The target is an AAA+ ATPase domain-containing protein, possibly a single domain of it.

Target sequence: MNVNKAIKEINNALTNTVVEIYGDSGSGKSYIADKVAQTKDFALLIDSLMQRTEGQYYIIQSNKLEDAEELIKDFDLIVIDDFFQLAGDPRDNIYKLQEWVYNNKRLSIILINQIRANFNERRPEKFVPYADYLLQRYADRRFHTEFKDGEYVITQVK

Starting nanobody, numbered sequentially rather than by an antibody scheme: QVQLQESGGGLVQPGGSLRLSCAASGRLNDNFRASWFRQAPGKEREFVAVANLARGRTFYADSVQGRFTVSRDDAKNTVYLQMNSLKPEDTAVYYCAIARLDDDYLVDQYWGQGTQVTVSA

Predicted complex (target, then binder):
């Protein structure tokens, strides 16, 4: 699907859910997440990369989810850019995100994630998102972004 | 297309008050998000406040909570930022932004040109 359709499909999936957007660098994942966040009354960015200094919404520069804990009740959407750079165990982080959406019925989460080489596969040419084994189970929806032939291509994979 | 014009900035003593206005040139629907940002010289733009006043929702940065209030006058097509108990660190150019929200997730966001606020003894 194209970018405009992806923005619509991702918005339709944000129903007290955790939604993953994953792709390689330059694949449009942050761009799409920013466009979706612009459609919300209140959105919060958790910038674990500590690279975002300006935005059209509230930004916390931290790699620790607990630094946002007191704020989450006020937001419709939290965007995490990105999941790989969060401190601590990915299972503990996903559990915290699930707790956030469970306790805050207005809230949904976009989790931006990187592709990594799969060194544990028998097919080493295969690339998977970081902590794919957890996100297959715990992400409610999953979108893969690619830049192919001068165009952004988005595929819903869950 | 909507055009925004900020006004109401100026020089004020610490502890003083100002009311900034953000007048829109086109009709705004009932479902819009109004935001205020500020930028001090040599600093990056920072968030101040956001509201969807038709839904009774507001959120303020910690640095301005309890001192600043967002409101609107639908008859004048204008959003306000009331700034009380002003401090020197509130000195900045203030920008309003308005986003019209619709059911198709088409967002039109507009920015004002900014108005200078200076808080100095």
């Amino acid at each position: 699907m194209n970018v405009n359709k992806a923005i619509k499909e991702i918005n339709n999936a944000l129903t007290n859910t955790v939604v993953e957007i994953y792709g390689d660098s330059g694949s449009g994942k942050s761009y799409i997440a920013d466009k979706v966040a612009q459609t919300k009354d209140f959105a919060l960015l958790i910038d674990s990369l500590m690279q975002r200094t300006e935005g059209q919404y509230y930004i916390i520069q931290s790699n620790k989810l607990e630094d946002a804990e007191e704020l989450i009740k006020d937001f419709d959407l939290i965007v995490i850019d990105d999941f790989f750079q969060l401190a601590g165990d990915p299972r503990d982080n996903i559990y915290k995100l699930q707790e956030w959406v469970y306790n805050n019925k207005r809230l949904s989460i976009i989790l931006i994630n990187q592709i990594r080489a799969n060194f544990n596969e028998r097919r080493p040419e295969k690339f998977v998102p970081y902590a794919d084994y957890l996100l297959q189970r715990y992400a409610d929806r999953r979108f893969h972004t690619e830049f192919k032939d001068g165009e952004y291509v988005i595929t819903q994979v869950k | 297309q909507v055009q925004l014009q900020e006004s109401g900035g100026g020089l004020v003593q610490p502890g003083g008050s100002l009311r900034l206005s953000c007048a829109a040139s086109g009709r705004l629907n009932d479902n819009f998000r109004a935001s205020w940002f500020r930028q001090a010289p040599g600093k990056e733009r920072e968030f101040v406040a956001v509201a969807n006043l038709a839904r009774g929702r507001t959120f303020y940065a910690d640095s301005v909570q309890g001192r600043f209030t967002v409101s609107r006058d639908d008859a004048k097509n204008t959003v306000y930022l009331q700034m009380n108990s002003l401090k020197p660190e509130d000195t900045a150019v203030y920008y309003c932004a308005i986003a019209r929200l619709d059911d198709d997730y088409l967002v039109d966001q507009y920015w004002g040109q900014g108005t200078q606020v200076t808080v100095s003894a």

All structures and effects on binding described here were predicted by computer, not measured.

The first round made the substitution N52A in the nanobody's CDR2, where the asparagine had hydrogen-bonded to target D41 and rested against it. The modelled interaction became much weaker, and the starting design remained the running best. The variant could not be placed reliably on the target. Alanine has no side-chain amide, so the missing hydrogen bond was a plausible cause.

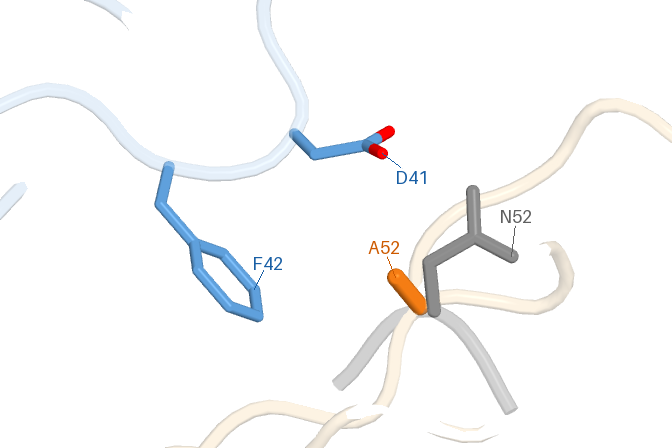
N52A overlaid on the earlier pose near target D41 and F42, with the old side chain gray, the new one orange and target residues blue. Only one of the repeated predictions is pictured each time, with dashes for its possible hydrogen bonds; a bond that most other predictions lack is treated as absent in the text.

Round two combined T58G and F59L in CDR2. T58 had only grazed target F42, whereas F59 lay against target F42, Y58, L71, D74 and F75. The pair was expected to reduce affinity sharply and was dropped. No convincing complex emerged. Leucine may have covered this largely hydrophobic patch less well than an aromatic ring, though glycine could also have loosened the backbone.

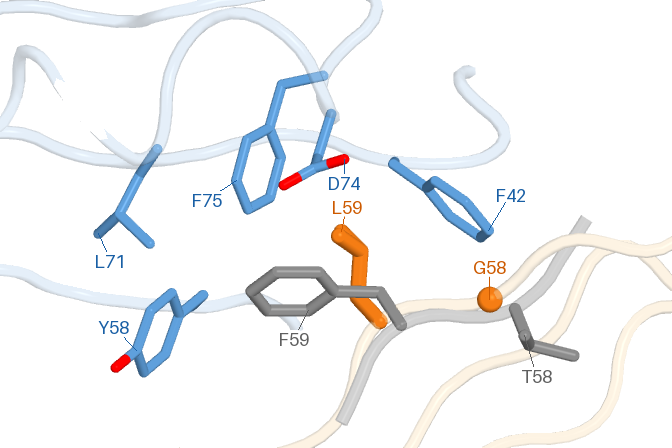
T58G and F59L overlaid on the earlier pose, with target F42, Y58, L71, D74 and F75.

Round three tried R55S, replacing a CDR2 arginine that lay against target D41 and formed a salt bridge with it. The modelled interaction grew stronger, and this variant became the running best. S55 made no lasting contact, and the binder's R57 also lost its bridge to D41. However, binder N52 now touched target F42, binder D104 paired with target K8, and binder Q109 hydrogen-bonded to target Q56. Removing one of the arginines crowded around D41 perhaps let the whole nanobody settle more favorably.

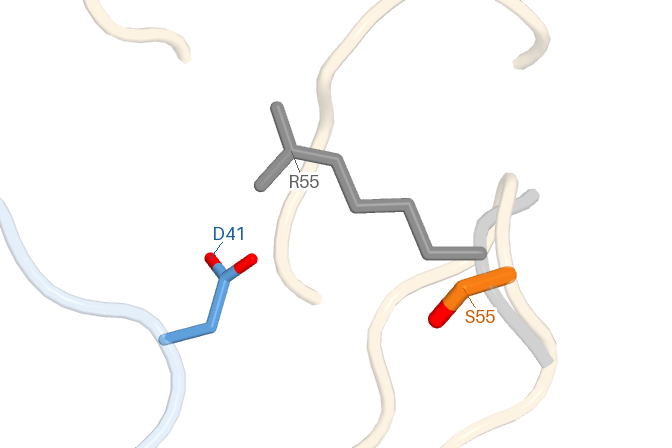
R55S beside target D41.

Round four made L101I and D108S in CDR3. L101 had rested on target T39, while D108 had no consistent partner. Together they were expected to enhance affinity, and both joined R55S in the running best. I101 still touched T39, and S108 stayed free of the target. Binder A61 gained contact with target Y58, while binder R57 stopped leaning on target R106 and binder Y105 lost a hydrogen bond to target N12. These shifts did not clearly explain the gain, and neither substitution could be credited alone.

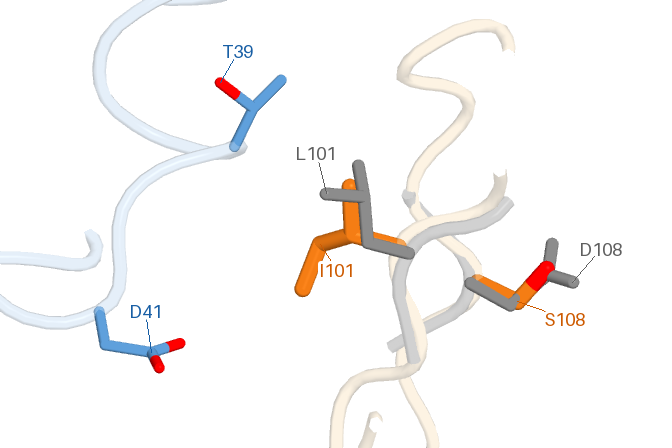
L101I and D108S with target T39 and D41.

In round five, CDR2 received R57N and T58W. R57 had lain against target F42, hydrogen-bonded to the backbone of D74 and formed a salt bridge with D76, despite the nearby positive charge of target R106. T58 only brushed F42. A large drop in predicted affinity followed, and the running best stood. The model found no dependable arrangement for the pair. Asparagine lacks arginine's reach and charge, but the bulky tryptophan may also have interfered.

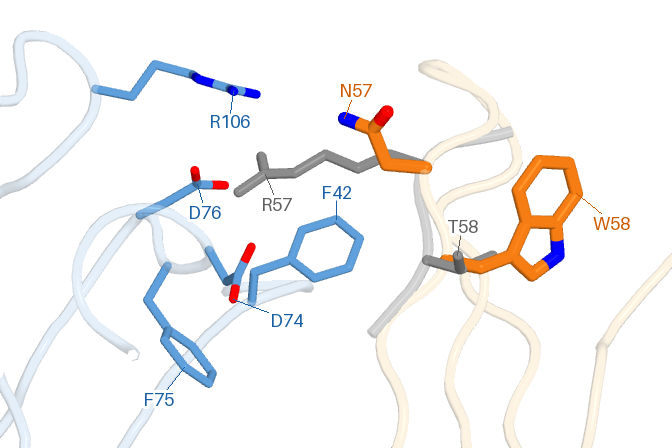
R57N and T58W overlaid on the earlier pose, with target F42, D74, F75, D76 and R106.

Round six paired R57I with I101L, removing the same arginine from target F42, D74 and D76 and restoring the original leucine beside target T39. Here the modelled interaction weakened greatly, so neither was kept. The binding position was again uncertain. Isoleucine can form neither a side-chain hydrogen bond nor a salt bridge. Both replacements of R57 thus suggested a need for its long, charged side chain, although each came with a second change.

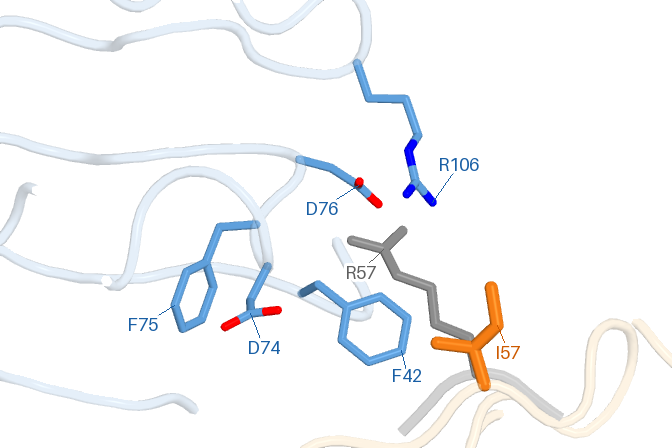
R57I overlaid on the earlier pose, with target F42, D74, F75, D76 and R106.

Round seven introduced V50L in CDR2 and Y105H in CDR3. V50 had sat against target F42, and Y105 had spread over K8, N11 and T39 on the target's helices. Affinity was expected to fall steeply, and the variant was set aside. It yielded no trustworthy complex. Leucine might have crowded F42, or the smaller histidine might have covered the helices poorly.

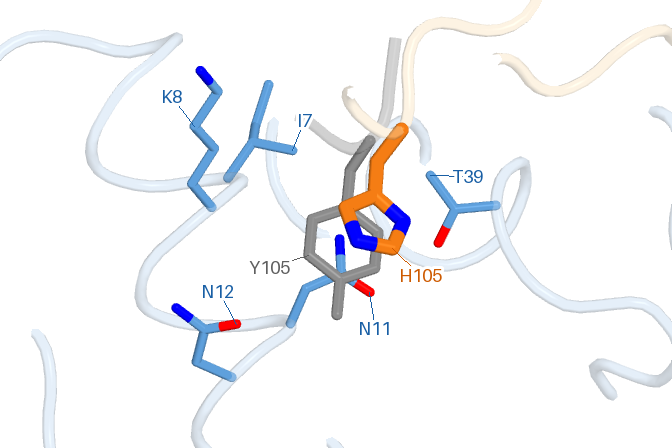
Y105H with target I7, K8, N11, N12 and T39.

Round eight brought F59I together with the CDR3 substitution V107N. F59 had occupied the patch around target F42, Y58 and L71, and V107 had nestled against target Q38 and T39. The result was a far weaker modelled interaction, leaving the running best unchanged. No reliable placement was found. As in round two, an aliphatic side chain had replaced the flat ring at 59, but making position 107 polar could have been just as costly.

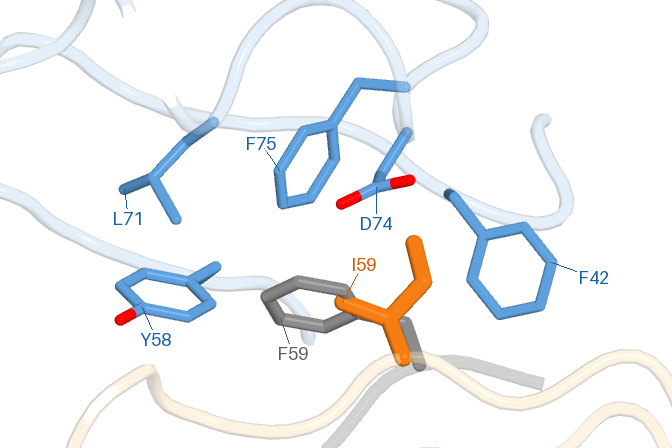
F59I with target F42, Y58, L71, D74 and F75.

Round nine tested V50T alone, changing the valine next to target F42. This was expected to reduce affinity and was not carried forward. T50 still touched F42. Binder N52 and R57 gained packing against target D41 and R106 respectively, while binder W111 left target Q56. Threonine resembles valine in shape but trades a methyl group for a hydroxyl, which probably suited the aromatic neighbor less well.

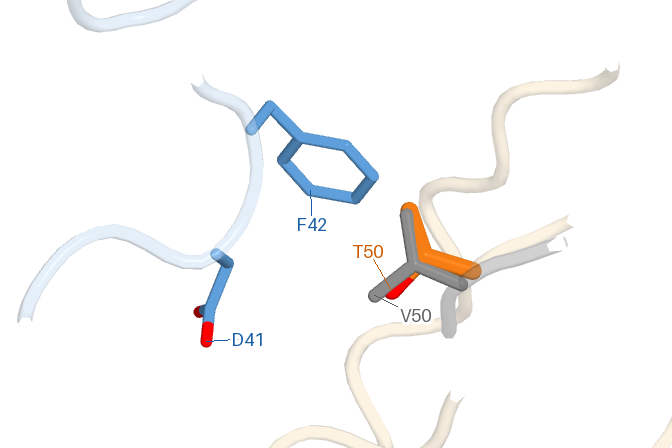
V50T with target D41 and F42.

Round ten combined R33P in CDR1 with D104N in CDR3. R33 had hydrogen-bonded to the backbone of target Q38 and K40 and lain against D41 in a salt bridge, while D104 paired with target K8. The modelled interaction weakened substantially, and both were discarded. The complex could not be predicted with confidence. Each substitution removed a charge partner, and proline could additionally have distorted the backbone, so the cause remained ambiguous.

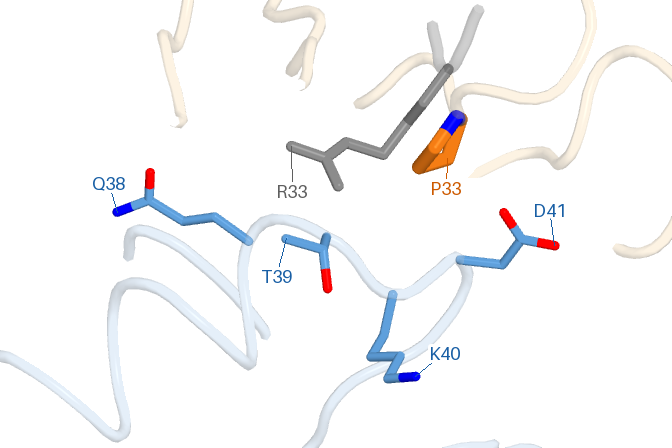
R33P with target Q38, T39, K40 and D41.

In round eleven, I101L accompanied V107S. Both original CDR3 residues had touched target T39, and V107 also reached Q38. The combination was expected to reduce affinity considerably and was not adopted. L101 kept its contact with T39, but S107 had no stable partner. Further away, binder N52 and R57 gained contacts with target D41, binder N52 and F59 lost target F42, and binder F47 lost target Y57. Poorer packing in CDR3 may have shifted the whole interface.

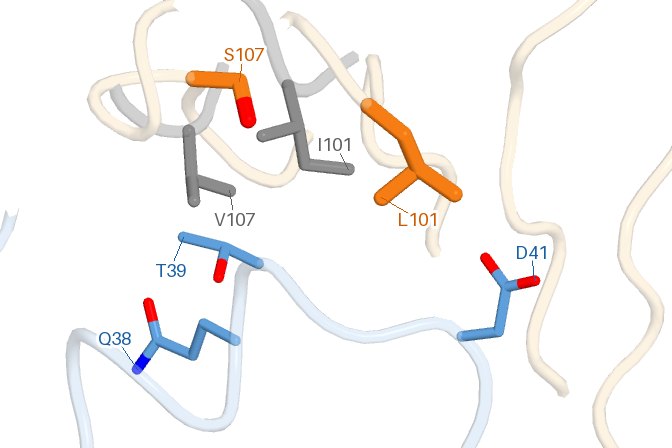
I101L and V107S with target Q38, T39 and D41.

Round twelve returned to the valine beside target F42 with V50H. Predicted affinity dropped markedly, and the running best kept its valine. No credible binding arrangement appeared. Histidine is both larger and more polar than valine, and together with the leucine and threonine variants it pointed to a tight space suited to a small, nonpolar side chain.

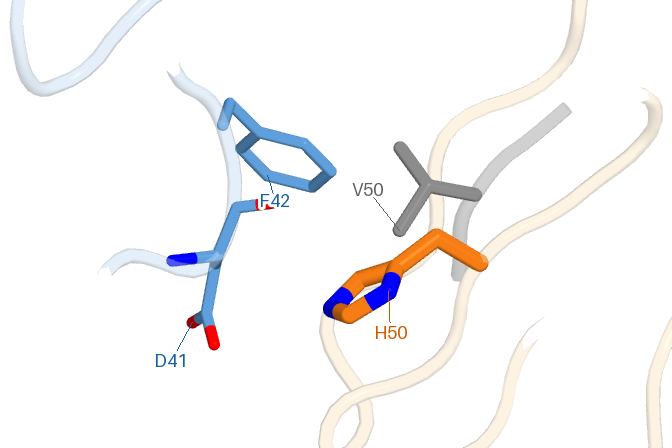
V50H with target D41 and F42.

Round thirteen made R33K and N52A. R33 had engaged target D41 and the backbone of Q38 and K40, while N52 hydrogen-bonded to D41 and touched F42. The modelled interaction came out much weaker, and the pair was left behind. K33 retained the backbone hydrogen bonds but lost D41, and A52 merely rested against D41. Binder F47, R57 and A61 lost contacts as well. Withdrawing both polar partners from target D41 was a likely reason.

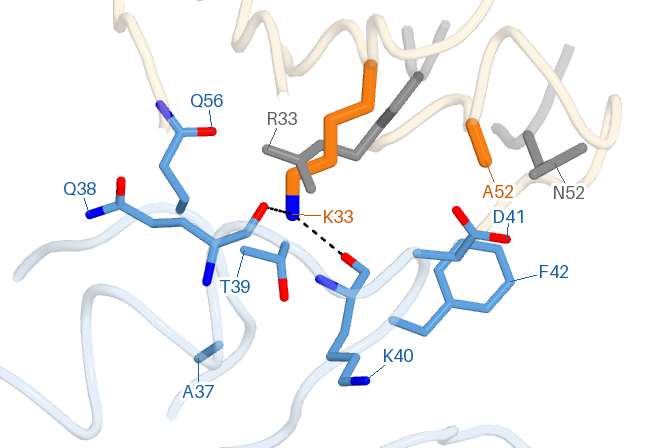
R33K and N52A with target Q38, K40, D41 and F42.

Round fourteen examined V107S by itself, replacing the valine against target Q38 and T39. It was expected to reduce affinity greatly, so the running best was retained. S107 hydrogen-bonded to Q38, but the valine's packing was gone. Binder L106 reached target N4 and binder R57 paired with target D41, while R57 lost the backbone of D74 and binder F47 lost target Y57. A new hydrogen bond apparently could not replace a snug nonpolar fit. Serine alone could therefore have accounted for the loss in round eleven.

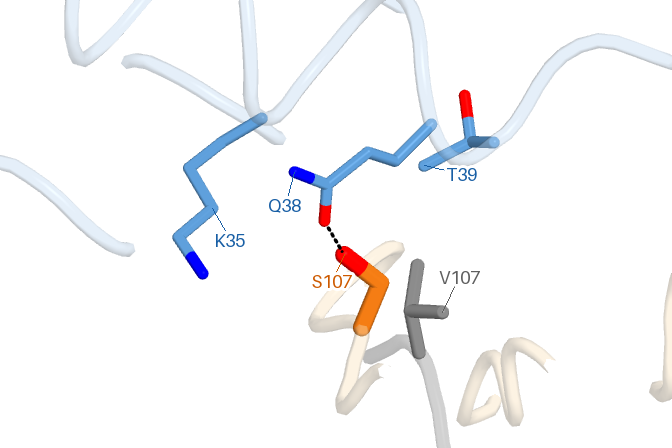
V107S with target K35, Q38 and T39.

Round fifteen isolated R33K, changing the arginine that spanned target Q38, K40 and D41. The modelled interaction became far weaker, and the arginine stayed. Lysine again kept the backbone hydrogen bonds while losing the packing and salt bridge with D41. Binder N52 moved from target F42 toward D41, and binder F47 and R57 lost contacts. Positive charge alone seemed insufficient, probably because arginine's broad guanidinium group can serve backbone and carboxylate at once, which lysine's single amine does less easily.

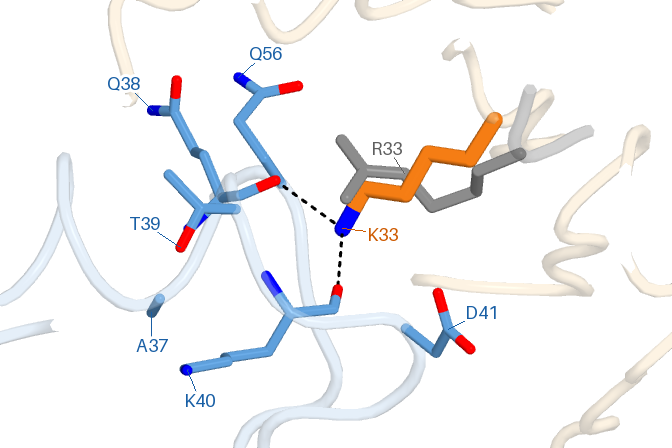
R33K with target Q38, K40 and D41.

Round sixteen made Y105N and Q109F in CDR3. Y105 had covered target K8, N11 and T39, and Q109 had hydrogen-bonded to target Q56. A large reduction in affinity was expected, and neither substitution was kept. The variant had no well-defined position on the target. Losing the tyrosine's broad surface, the glutamine's hydrogen bond, or both could have been responsible.

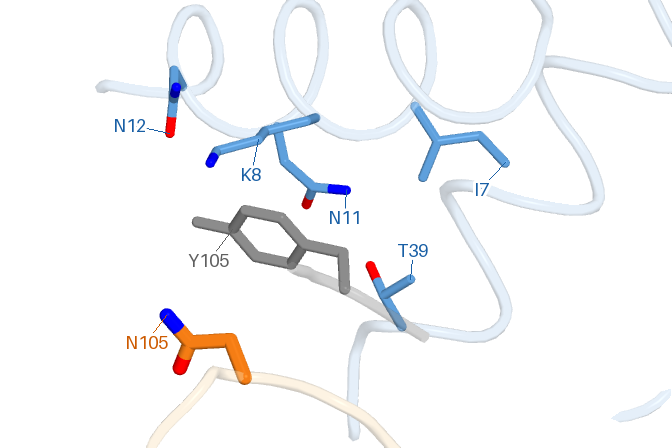
Y105N overlaid on the earlier pose, with target I7, K8, N11, N12 and T39.

The best design overall came from round four and carried R55S, L101I and D108S. Its interface was confidently modelled, and its predicted interaction was much stronger than that of the start.

Final sequence: QVQLQESGGGLVQPGGSLRLSCAASGRLNDNFRASWFRQAPGKEREFVAVANLASGRTFYADSVQGRFTVSRDDAKNTVYLQMNSLKPEDTAVYYCAIARIDDDYLVSQYWGQGTQVTVSA

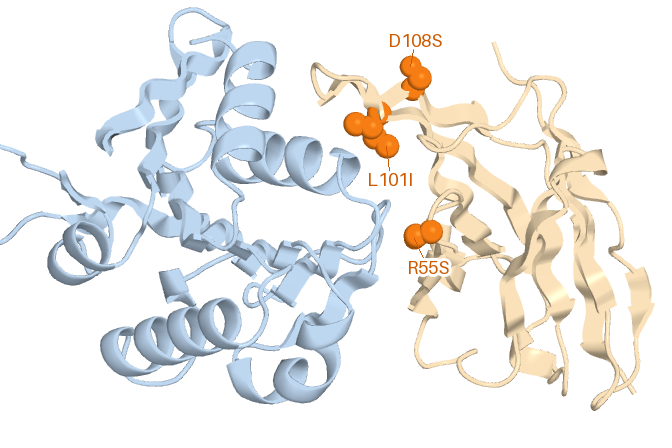
The final complex, with the target pale blue, the binder pale orange and side chains that differ from the start as orange spheres.

Against this target, the predictions favored a binder that met the loop around D41 and F42 precisely. That meant arginine at binder position 33 for D41 and the neighboring backbone, asparagine at 52 to hydrogen-bond with D41, and a small, nonpolar valine at 50 against F42. Valine at binder position 107 suited target Q38 and T39. Single substitutions supported all of these choices, as well as serine over arginine at 55.

Paired changes gave less certain support for phenylalanine at binder position 59 on the hydrophobic patch, arginine at 57 toward target D74 and D76, and tyrosine at 105 across the helices. The same caution applied to aspartate at 104 for target K8, glutamine at 109 for target Q56, and isoleucine at 101 with serine at 108. The predictions argued against bulk or polarity at binder position 50, polar side chains at 107, lysine as a stand-in at 33, and assuming that every extra salt bridge or hydrogen bond would help.